Fitting a minibinder to a bacterial inner membrane protein

The surface this binder covers is mostly helical and hydrophobic, with charged side chains among the nonpolar ones. It belongs to an inner membrane protein from Enterobacteriaceae, and the 91-residue minibinder meets it mainly through helices 1 and 4. All structures and binding effects here are model predictions, and experiments might show otherwise.

Target sequence: MCNPGQVNIASIQDALSHAMSTATTDADRWSLRSDAECHRDAILDALSFIGTAMQDCTTSATPHPFSQADLKRLSGFLISAPYLIQGMSAVIESYEEPATSGEARHV

Starting design, the first lead: DDDDDAAISSILSPLRSVLEDTLEAFDIVFGGGIDVEEMVAAVLDKFRSERPLREAVKDDDDDAIAADIVRIFFATFRVYRELREERRRRR

Q: Could Phe74→Gly cost the binder some of its predicted grip?

A: Yes, the grip loosens greatly. On helix 4, Phe74 lies against the target's Leu16, Leu32, Asp35, Ala36, His39 and Met88. With glycine, the binder cannot be placed reliably, suggesting that the ring is an anchor.

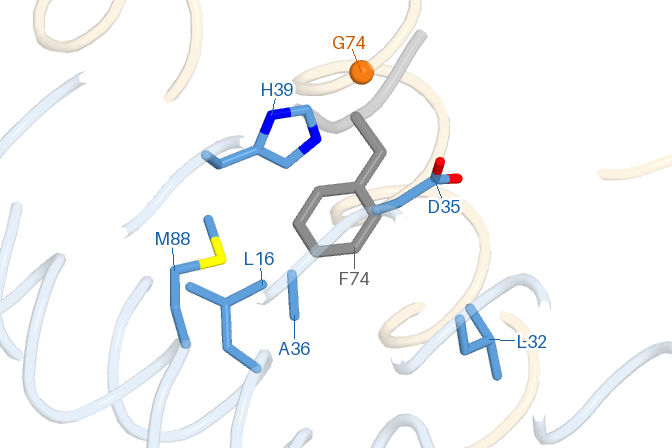
Phe74→Gly near target Leu16, Leu32 and Met88, with the old side chain gray, the new orange and target residues blue. Here and below, any dashes link polar atoms that lie close in one sampled model; only those that persist from model to model count as bonds in the text.

Q: Is predicted binding diminished in the Ile28→Leu candidate?

A: Yes, sharply. Both side chains reach from helix 1 to the target's Phe66, Asp70 and Leu74, although binder Phe30 loses target Asp45. So small a difference in contacts leaves the drop unexplained.

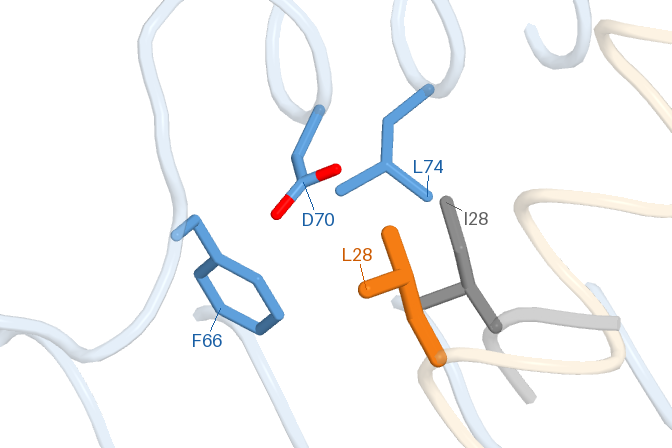
Ile28→Leu with target Phe66, Asp70 and Leu74.

Q: What does Phe73→Tyr do to the computed affinity?

A: It raises it, and this candidate becomes the current lead. The helix 4 ring keeps target Leu84 and Met88, leaves Ile12, and now touches and hydrogen-bonds to His39. That histidine also trades contact with binder Phe74 for Phe26. The added hydroxyl probably pays by finding a polar partner amid hydrophobic packing.

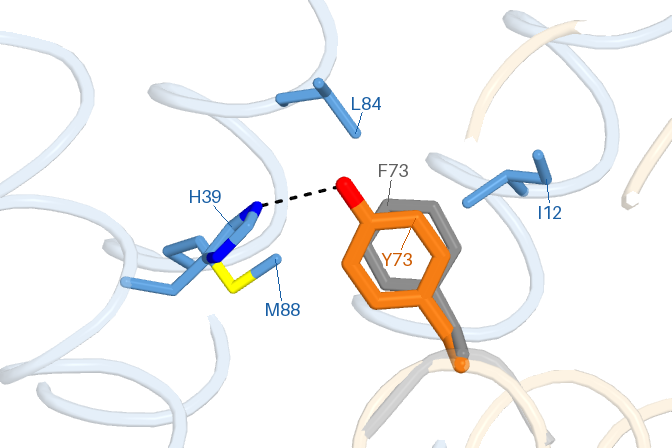
Phe73→Tyr with target Ile12, His39, Leu84 and Met88.

Q: Does Leu15→Asp reduce the expected affinity?

A: Yes, by a wide margin. Leu15, on helix 1, rests on target Ile12, whereas aspartate only grazes Ser11 and Ile12. The binder shifts, and its Val18 loses target Ile9 and Ile12. A charge seems ill suited to this nonpolar patch.

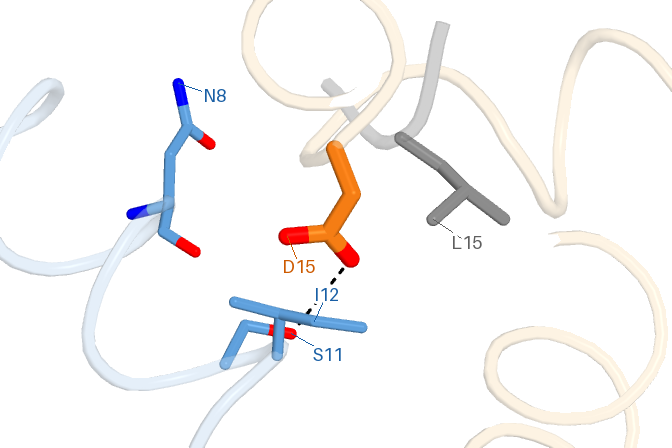
Leu15→Asp with target Asn8, Ser11 and Ile12.

Q: Does Val29→Ala hurt binding in the model?

A: No, binding is essentially unchanged, and the current lead stays. At this helix 1 position, alanine keeps target Ala46 and Phe49 but no longer reaches Ile50, which apparently contributes little.

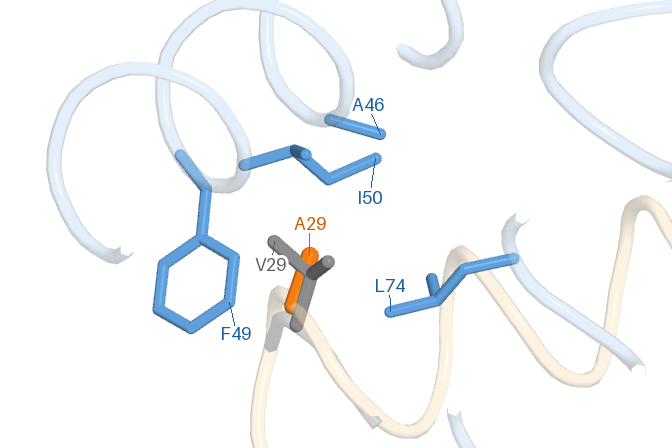
Val29→Ala with target Ala46, Phe49 and Ile50.

Q: How is the predicted outcome of Phe26→Leu best described?

A: As impaired binding. Phe26 extends from helix 1 across the target's His39, Ala42, Ile43, Ala46 and Phe77, while leucine retains only Ala42. Hydrophobicity alone seems insufficient without the broad ring.

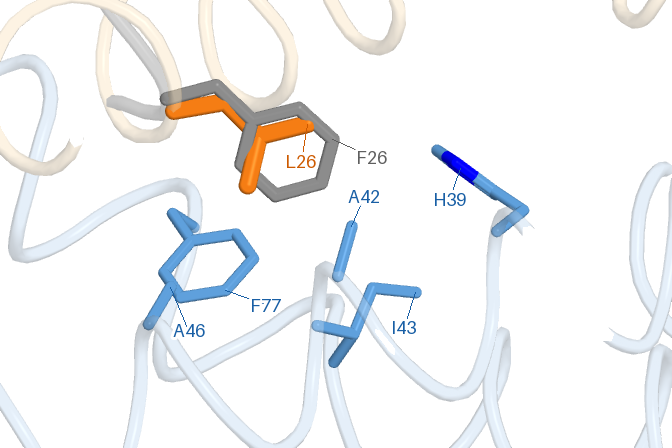
Phe26→Leu with target His39, Ala42, Ile43, Ala46 and Phe77.

Q: Could Asp21→Trp loosen the modelled grip?

A: Yes, severely. Asp21, on helix 1, forms a salt bridge with target Arg73 and sits against Gly76. Tryptophan merely brushes that area. Binder Glu20 and Glu37 also lose their bridges to Arg73, though Glu24 gains one. Bulk appears to be no substitute for charge.

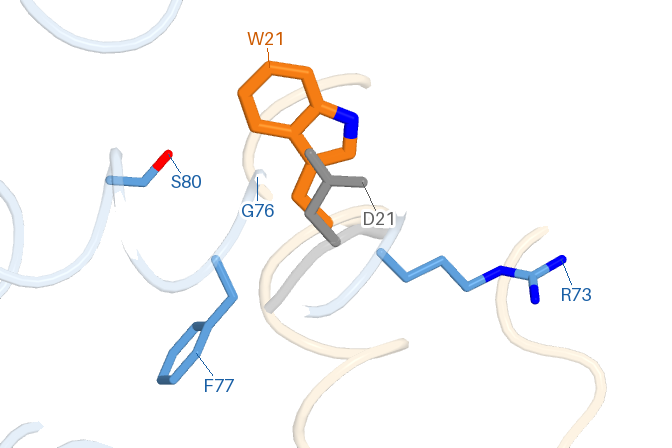
Asp21→Trp with target Arg73, Gly76, Phe77 and Ser80.

Q: Is computed binding diminished with Phe74→Tyr?

A: Yes, it is diminished. Tyrosine touches the same target residues as the current lead's phenylalanine, so lost contacts are not the explanation. Its hydroxyl forms no hydrogen bond to the target and may be costly to bury in this largely nonpolar pocket.

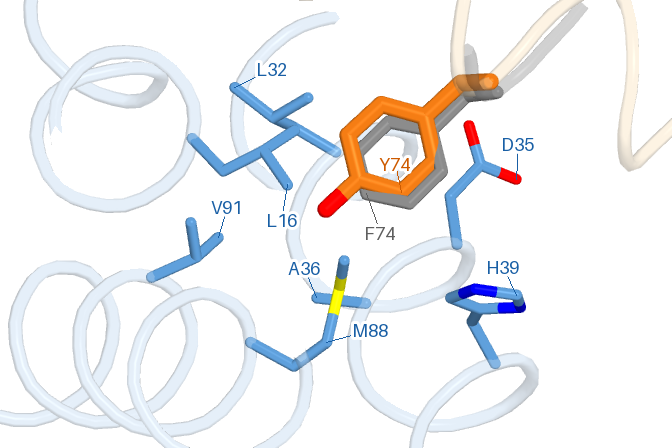
Phe74→Tyr with target Leu16, Leu32, Asp35, Ala36 and Met88.

Q: What does Thr22→Ser do to the predicted affinity?

A: It lowers it greatly. Thr22, on helix 1, leans on target Phe77, which serine hardly reaches. Binder Glu20 and Asp21 lose their salt bridges to target Arg73, while Glu24 gains one. Threonine's methyl group may help seat this stretch of helix.

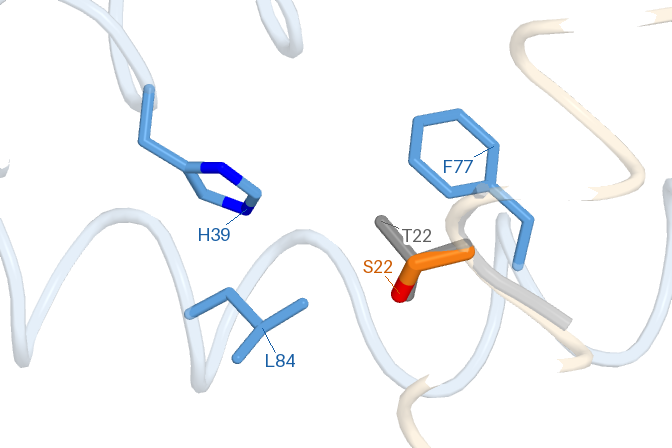
Thr22→Ser with target His39, Phe77 and Leu84.

Q: Does Phe26→Arg reduce the modelled affinity?

A: Yes, drastically. The ring's packing from target His39 to Phe77 is gone, and no dependable bound arrangement emerges. A flexible, charged side chain is probably a poor match for this mostly hydrophobic site.

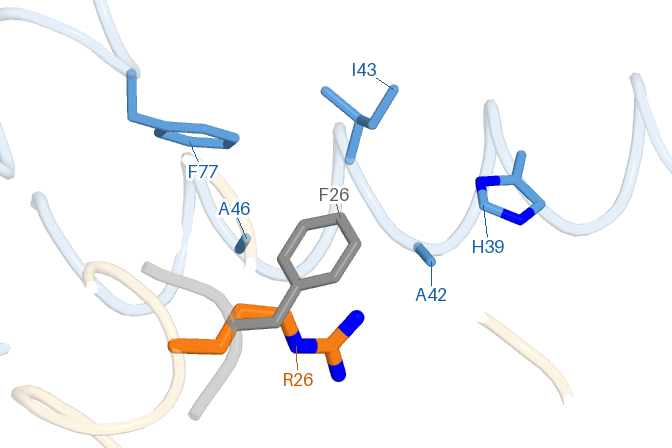
Phe26→Arg with target His39, Ile43 and Phe77.

Q: Is Phe74→Leu expected to hurt binding?

A: Yes, badly. Leucine keeps target Leu16, Ala36 and Met88 but loses Leu32 and Asp35. A new salt bridge from binder Arg71 to target Asp28 does not compensate. Taken with glycine and tyrosine, this suggests a pocket that needs a full, nonpolar ring.

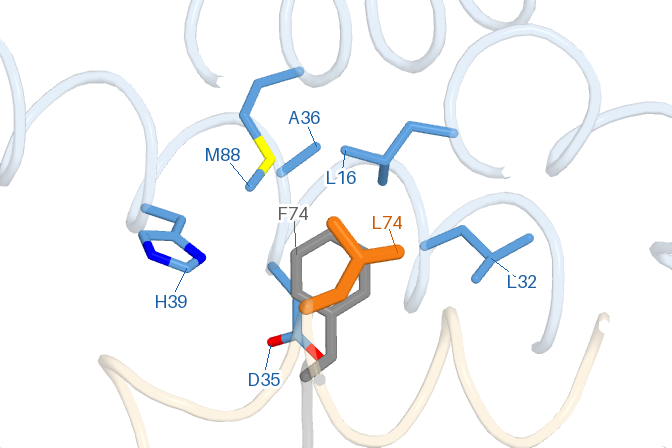
Phe74→Leu with target Leu16, Leu32, Asp35 and Met88.

Q: How would you characterise the computed outcome of Glu37→Asp?

A: Binding is about the same, so the change is not kept. The shorter acid still forms a salt bridge from helix 2 to target Arg73, so the exact length seems unimportant.

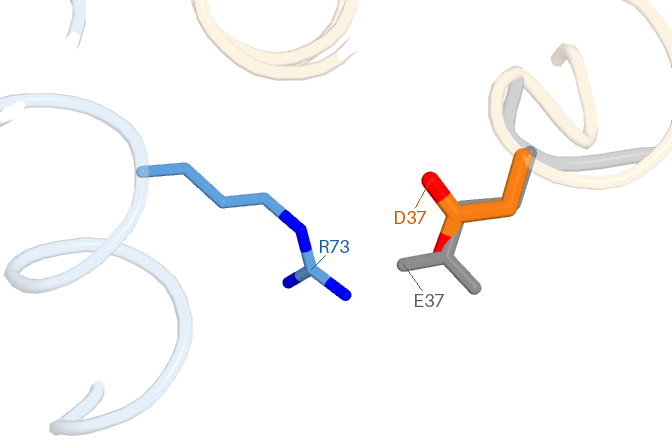
Glu37→Asp with target Arg73.

Q: Could Phe26→Tyr weaken the predicted hold on the target?

A: Yes, greatly. Tyrosine keeps target Ala42, Ile43, Ala46 and Phe77 but loses His39. That hardly accounts for so large a drop; perhaps the hydroxyl lacks room or a partner.

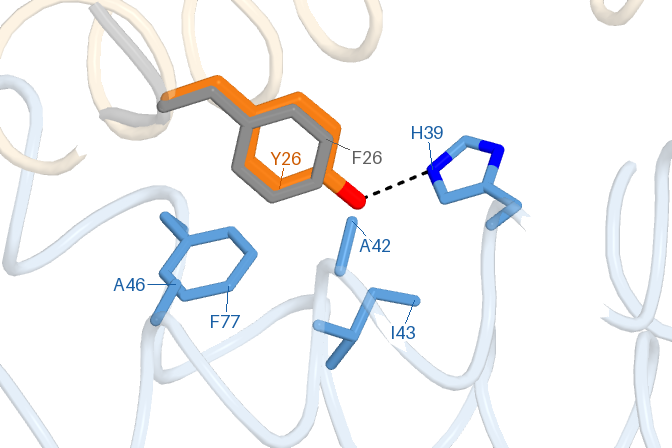
Phe26→Tyr with target His39, Ala42, Ile43, Ala46 and Phe77.

Q: Is modelled binding diminished in the Asp21→Ser candidate?

A: Yes, though less than with tryptophan. Serine gives up the salt bridge and only skims target Arg73, Gly76 and Phe77. Again binder Glu20 and Glu37 disengage from Arg73 as Glu24 pairs with it. With both small and large neutral replacements faring worse, the missing charge is the likely cause.

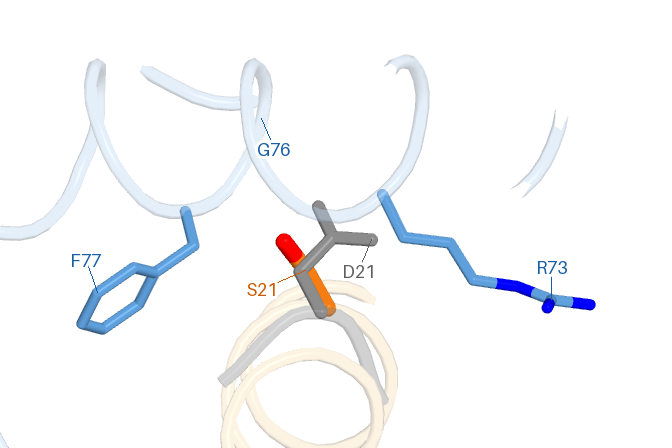
Asp21→Ser with target Arg73, Gly76 and Phe77.

Q: What does Val70→Trp do to the expected affinity?

A: It lowers it steeply. Val70, on helix 4, meets the target's Ala15, Leu16 and Ala19. Tryptophan leaves Ala15, reaches Leu32 and hydrogen-bonds to target Thr22. Despite these additions, its bulk probably crowds the closely spaced helices.

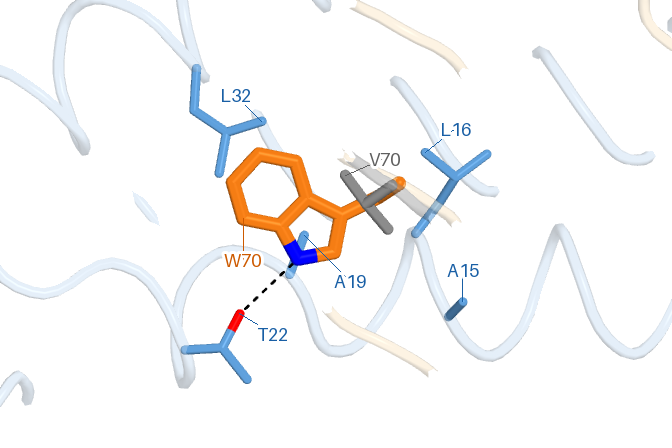
Val70→Trp with target Ala15, Leu16, Ala19, Thr22 and Leu32.

Q: Does Val70→Ala reduce the predicted affinity?

A: No, it raises it, making this the current lead. Alanine touches only target Ala19, but binder Tyr73 gains target Leu16, Phe74 gains Ala19, and Thr22 gains Leu84. A smaller side chain seems to let its neighbours settle closer, consistent with tryptophan's poor showing.

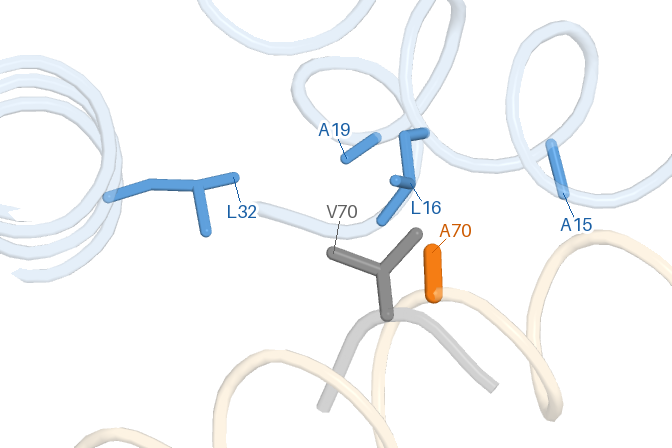
Val70→Ala with target Ala15, Leu16, Ala19 and Leu32.

The best design overall carries Phe73→Tyr and Val70→Ala. It is predicted to bind far better than the start, with a confidently modelled interface.

Final design: DDDDDAAISSILSPLRSVLEDTLEAFDIVFGGGIDVEEMVAAVLDKFRSERPLREAVKDDDDDAIAADIARIYFATFRVYRELREERRRRR

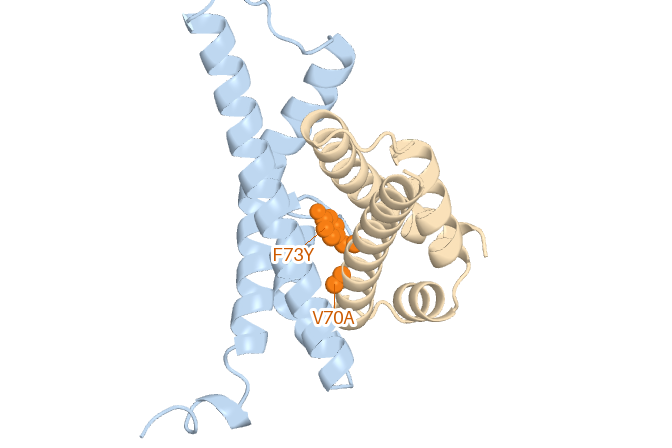
The final complex, with the target pale blue, the binder pale orange and the changed side chains as orange spheres.

For this target, the predictions favor phenylalanine at binder positions 26 and 74, the first spanning target His39 to Phe77 and the second filling the pocket around Leu16, Leu32 and Met88. Smaller residues and tyrosine fare worse at both, as does arginine at 26. Tyrosine is preferred at 73, where it can hydrogen-bond to target His39, and position 70 does best with little bulk, as alanine.

Along binder helix 1, they favor keeping nonpolar Leu15 against target Ile12, Thr22 against Phe77, Ile28 beside Phe66 and Leu74, and acidic Asp21 facing Arg73. Binder position 29 tolerates alanine, and 37 accepts either acid. The changes to avoid are those that put charge on hydrophobic patches, bury unpartnered hydroxyls, remove the acid at 21 or add bulk at 70, and even the conservative swaps at 22 and 28 carry a large predicted cost.